Minibinder variants against a MarR family regulator

The target is a DNA-binding MarR family transcriptional regulator from Actinomycetes.

Target sequence: MTSEVPDLGIRTRVRQVTERQRLFEQSLTRALAVDAVGLDAMTHLMSAGPLTPTELAGRLGVSTAATTLVLNRLEAAGHVRRDRHPTDGRKLIVTASEESARRAQERVAPLIAGVEAVVADLDEAERATVQAFLDRLLAVYDAATD

Starting minibinder sequence: MMTKEEKIAKALRAFNFYSKYAKQLKERYRSGLEYPPEALDNIKWLEEEAVEAYEDYLEKKRQ

Every structure here, and every gain, loss or neutral effect, is a computational estimate rather than a measurement.

Trial 1. The edit E34->R is predicted to be affinity-neutral. E34 sits in the binder's loop and has no persistent contact with the target. The arginine variant cannot be placed reliably, so we cannot say what the new side chain does. Reversing the charge brings no evident benefit, and the starting design remains the current lead.

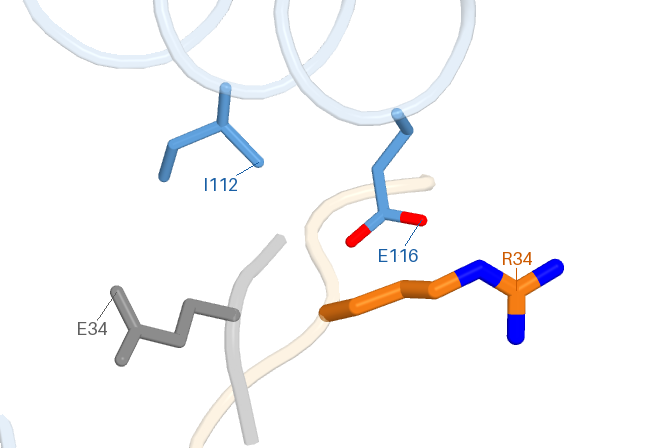
E34->R, with the old side chain in gray, the new one in orange, and target residues I112 and E116 in blue. Here and below, any dashes link polar atoms that lie close in one sampled model; a bond that most other predictions lack is treated as absent in the text.

Trial 2. In the R28->V variant, the modelled interaction with the target is weakened. From helix 1 of the binder, R28 hydrogen-bonds to the backbone of target M46 and lies against M46 and Q105. The variant's pose is uncertain, but a short, branched valine has neither that reach nor a side-chain donor, which probably accounts for the loss.

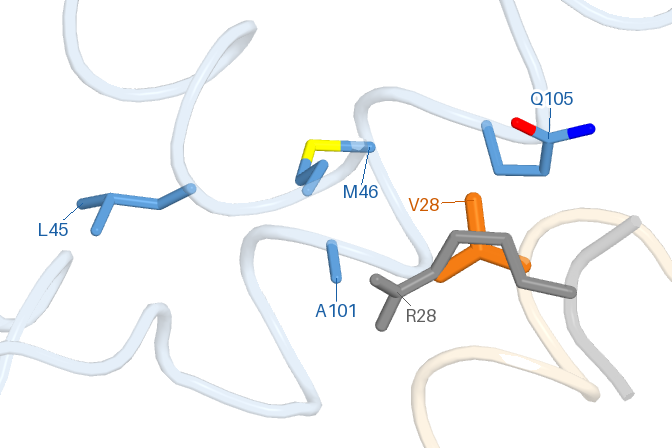
R28->V with target residues L45, M46, A101 and Q105.

Trial 3. Against the current lead, Y18->L is predicted to give a poorer binder. Y18, also on helix 1, rests against P86 in a target loop. Aromatic faces pair well with proline rings, and leucine may be unable to reproduce that fit, though there is no dependable model of this complex to check.

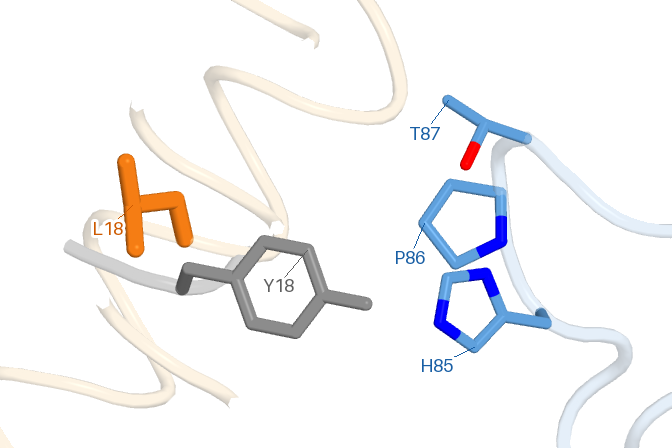
Y18->L beside target residues H85, P86 and T87.

Trial 4. For L33->E, the computed call is worse. L33 in the binder's loop makes a hydrophobic contact with I112 on a target helix. Where the glutamate variant sits is unclear, but a carboxylate would be a poor partner for isoleucine and costly to take out of water. Leucine stays.

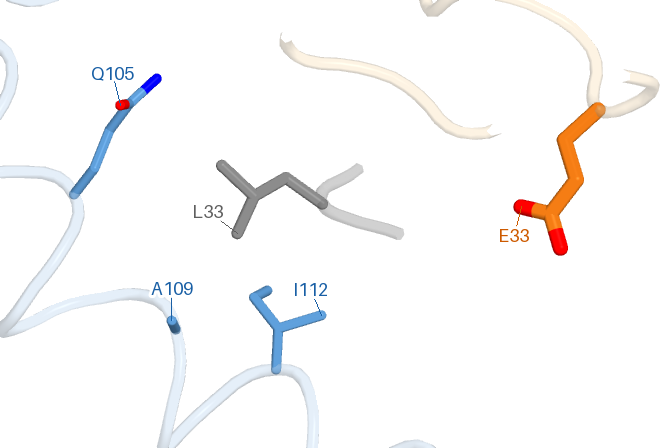
L33->E, with the variant laid onto the earlier design's pose, near target Q105, A109 and I112.

Trial 5. The prediction classes G32->A as affinity-neutral. The binder's loop glycine only grazes target E116, and the alanine variant yields no trustworthy pose. An added methyl group seems to matter little here, and the starting design is still the current lead.

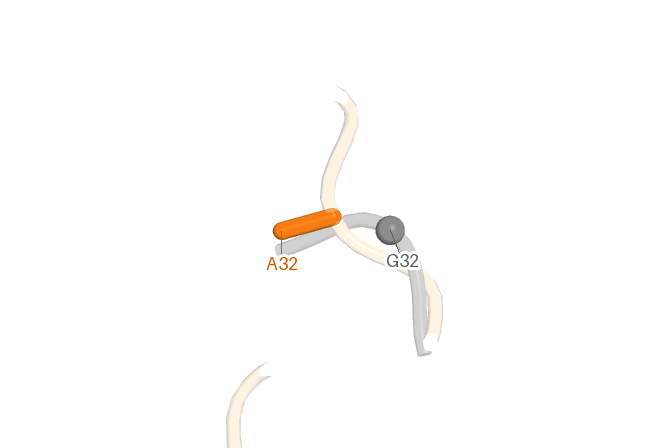
G32->A, with no target residue close enough to be drawn.

Trial 6. In the D56->R variant, the predicted interaction is strengthened. D56 on binder helix 2 has no lasting target contact, whereas the longer arginine just reaches T87 in the target's loop. So faint a contact does not really explain the gain, although the change in charge may contribute. D56->R is carried forward.

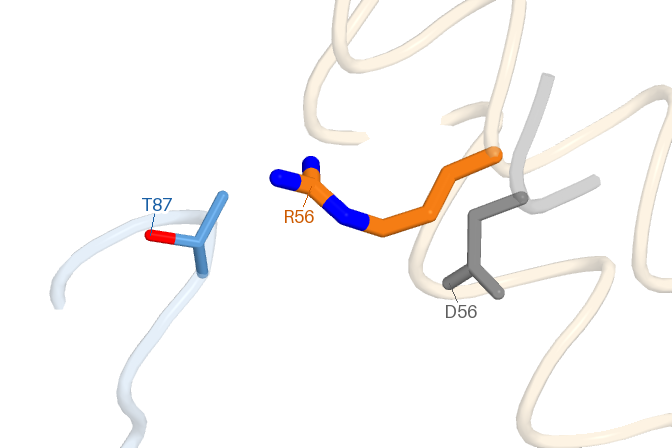
D56->R and target residue T87.

Trial 7. Against the current lead, which now carries R56, Y18->L is predicted to give a far poorer binder. The tyrosine again lies against target P86, and again the leucine variant cannot be positioned with confidence. A loss in both backgrounds suggests that hydrophobicity alone is not enough at this position and that the broad ring matters.

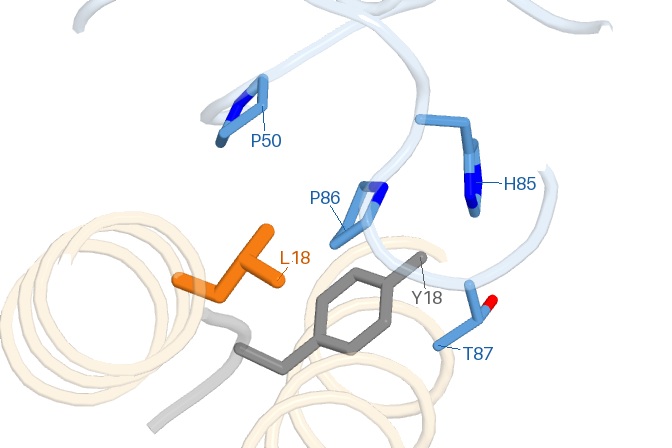
Y18->L with target residues P50, H85, P86 and T87.

Trial 8. For F17->Y, the computed call is far worse. F17 on binder helix 1 nestles among target P50, P86, I93 and T95, where loop prolines meet strand residues. Tyrosine adds only a hydroxyl, but in a snug, largely nonpolar site that group could clash or be buried without a partner. With no reliable pose for the variant, either remains an inference.

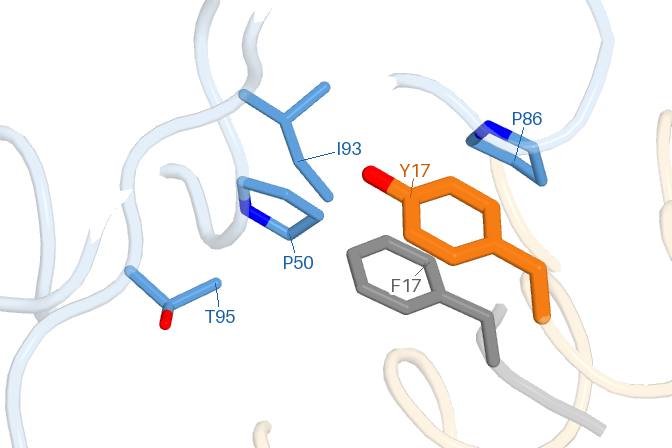
F17->Y among target residues P50, P86, I93 and T95.

Trial 9. The edit E34->V is predicted to be affinity-enhancing. In the current lead, the binder's E34 lies near the like-charged target E116. Valine removes that pairing and settles against target S47, while binder R28 loses its contact with target Q105. Arginine also removed the negative charge in trial 1, without benefit, so the small nonpolar contact may be what counts, though the backgrounds differ. V34 joins R56 in the current lead.

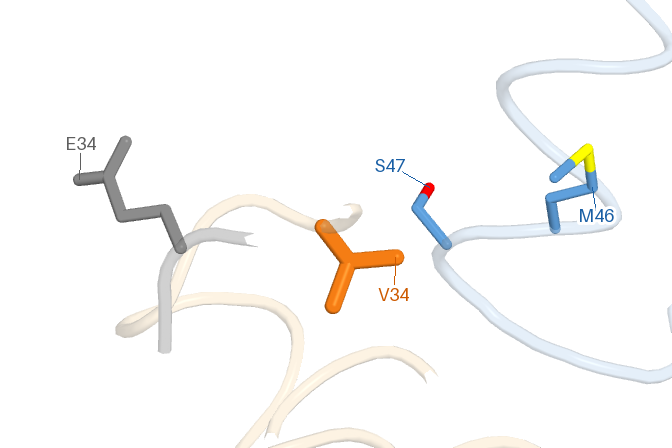
E34->V, with the old binder laid onto the new pose, near target M46 and S47.

Trial 10. In the F17->L variant, the modelled interaction is weakened. Leucine keeps target P86 but gives up P50, I93 and T95. Elsewhere, binder K20 loses its salt bridge to target E98, and binder L33 shifts from target I112 to A104. New contacts from binder Q24 to target E98 and binder L46 to target P50 evidently do not compensate. Taken with the tyrosine result, this suggests a site that needs both the size of phenylalanine and its nonpolar edge.

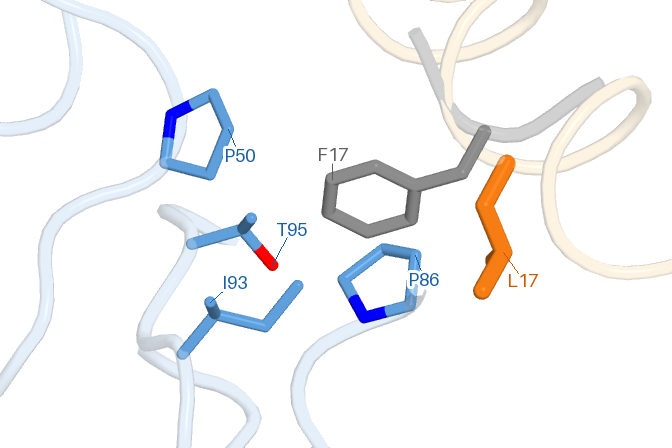
F17->L with target residues P50, P86, I93 and T95.

Trial 11. Against the current lead, Y18->W is predicted to give a better binder. Tryptophan keeps the contact with target P86 and extends to P50, although binder K10 no longer leans on target T87. The larger ring system plausibly helps by spanning both prolines, which also fits leucine's poor showing here. W18 is kept alongside V34 and R56.

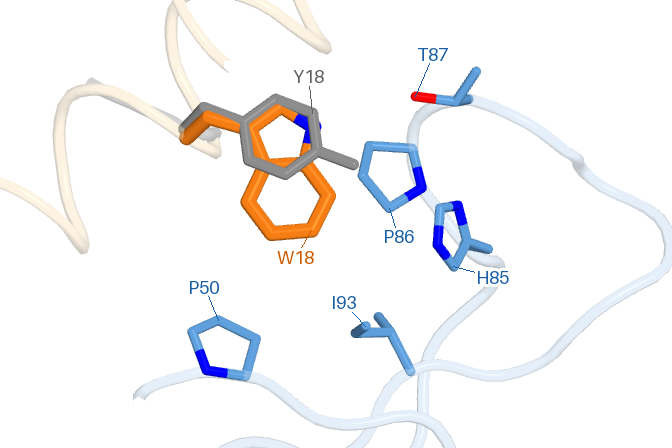
Y18->W with target residues P50, H85, P86, T87 and I93.

Trial 12. For R28->W, the prediction is far worse. Tryptophan lies against target M46 and A101, and binder W18 picks up target I93, but arginine's hydrogen bond to the M46 backbone is gone. Added nonpolar contact apparently cannot replace that directional bond, and the rigid ring may also be harder to accommodate.

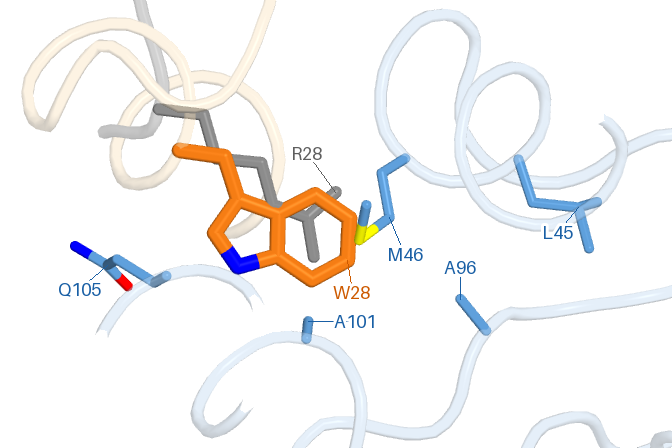
R28->W near target residues L45, M46, A96, A101 and Q105.

Trial 13. The prediction classes A14->Y as strongly affinity-reducing. A14 on binder helix 1 sets its methyl group against target P86. Tyrosine touches both P86 and T87 and hydrogen-bonds to the P86 backbone, so the contacts alone do not explain the loss. One possibility is that the helix passes too close to this target loop to take a large side chain without strain.

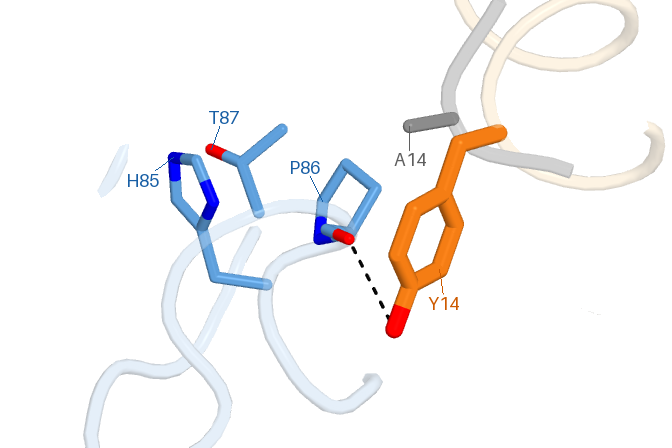
A14->Y beside target residues H85, P86 and T87.

Trial 14. In the A14->R variant, the computed interaction is greatly weakened. Where alanine meets only target P86, arginine contacts P86 and T87 and hydrogen-bonds to the backbone of each. Again the extra contacts accompany a poorer result. Since an aromatic and a flexible charged residue fare alike, bulk is the likelier problem, and alanine stays.

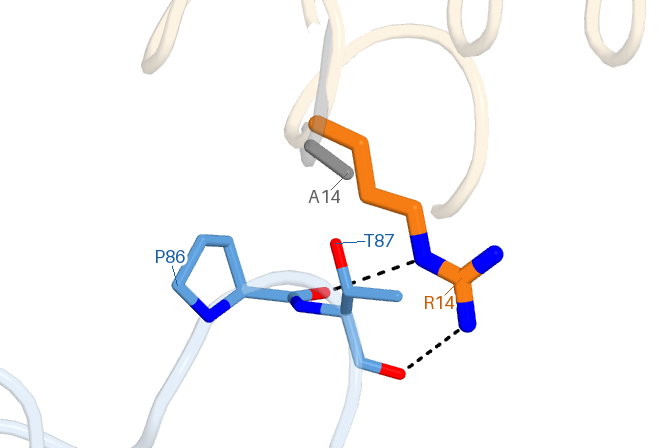
A14->R with target residues P86 and T87.

Trial 15. Against the current lead, Q24->R is expected to give a poorer binder. Q24 on helix 1 only brushes target E98, while arginine lies along it and forms a salt bridge. However, the bridges from binder K20 to target E98 and from binder E38 to target R59 both disappear. The arginine seems to compete with K20 for a partner already taken, making the new pair a poor trade.

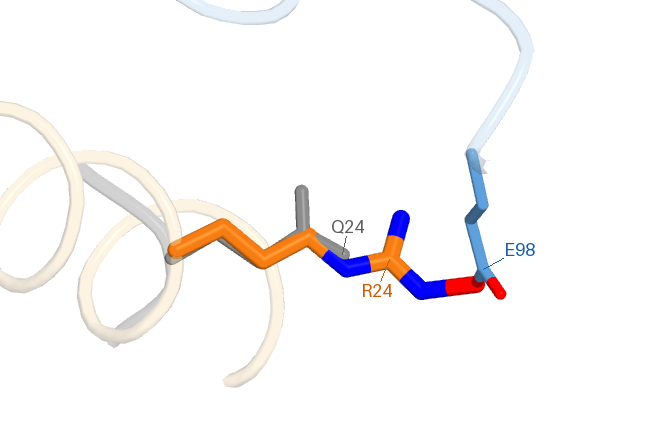
Q24->R and target residue E98.

Trial 16. For R28->M, the computed call is far worse. Methionine mimics the aliphatic stem of arginine and still rests on target M46, but it cannot donate the hydrogen bond to that residue's backbone. With valine, tryptophan and methionine all falling short, the simplest reading is that this position depends on arginine's charged, hydrogen-bonding tip.

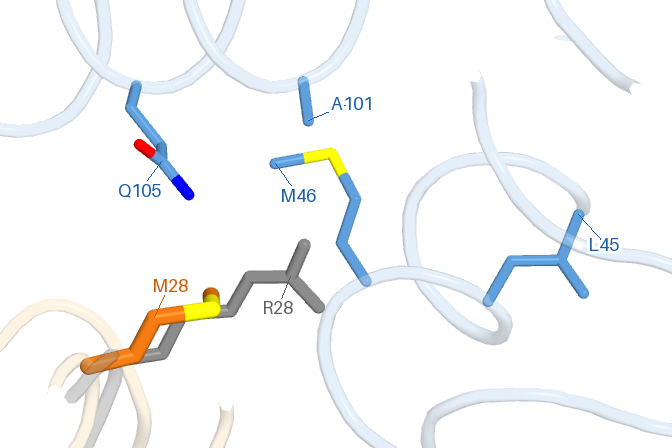
R28->M with target residues L45, M46, A101 and Q105.

Trial 17. The edit W45->R is predicted to be affinity-enhancing. W45 on binder helix 2 makes no consistent target contact. Arginine hydrogen-bonds to the backbone of target A48, and nearby binder N42 gains a hydrogen bond to target R59. These bonds appear to outweigh any repulsion from placing the new positive charge close to R59. R45 enters the current lead.

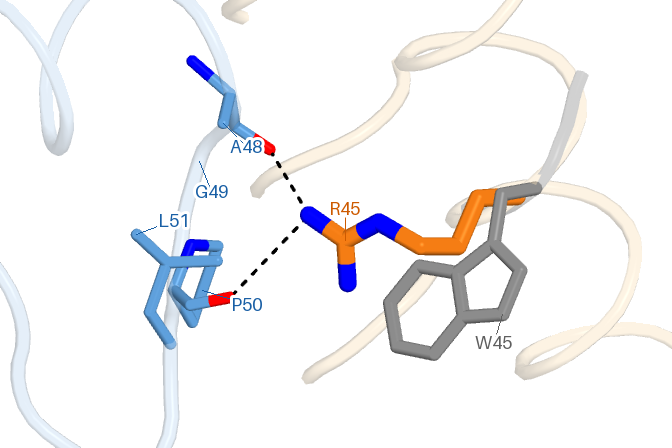
W45->R beside target residues A48, G49, P50 and L51.

Trial 18. In the K60->A variant, the predicted interaction is preserved. Neither lysine nor alanine at this position, near the end of binder helix 2, holds a contact with the target, which fits the lack of effect. The edit is not carried forward.

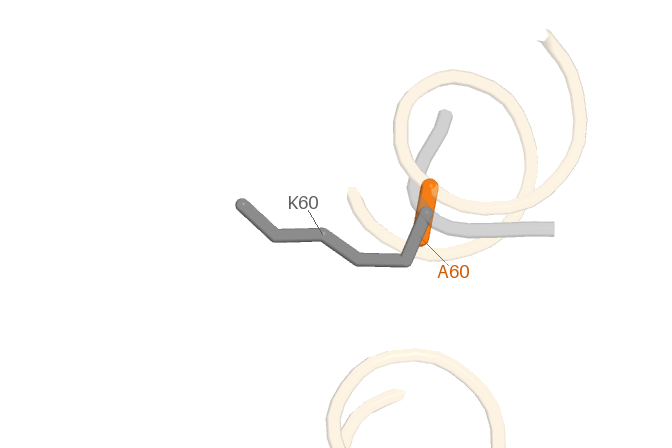
K60->A, with no target residue near enough to be shown.

The best design of the series carries Y18->W/E34->V/W45->R/D56->R. It is predicted to bind far better than the starting design, and its interface is modelled with confidence.

Final sequence: MMTKEEKIAKALRAFNFWSKYAKQLKERYRSGLVYPPEALDNIKRLEEEAVEAYERYLEKKRQ

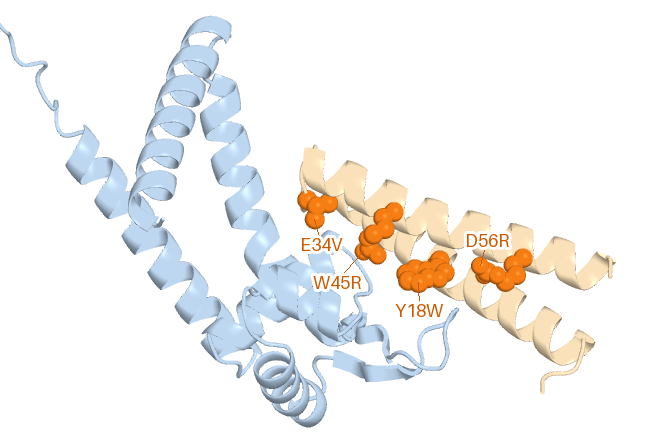
The whole final complex, with the target in pale blue, the binder in pale orange and the side chains that differ from the start as orange spheres.

The predictions favor a binder whose helix 1 covers the target's P50 and P86 with aromatic rings. Binder position 17 does best as phenylalanine, which also reaches target I93 and T95, and position 18 as tryptophan, with a small alanine nearby at 14. Binder Y21 adds contact with target P50 and T95, and binder L25 with target S47 and A48, though neither is varied here. In the binder's loop, nonpolar side chains are favored, with L33 against target I112 and Q105, and V34 against target S47.

Around these contacts, the predictions favor hydrogen bonds to the target's backbone, from binder R28, N42 and R45 to target M46, S47 and A48 respectively. The salt bridges from binder K20 to target E98 and from binder E38 to target R59 also look worth preserving. On the binder, the predictions disfavor bulk at 14, a hydroxyl or a smaller side chain at 17, leucine at 18, a competing positive charge at 24, hydrophobic replacements at 28 and an acid at 33, even where the edit adds contacts of its own.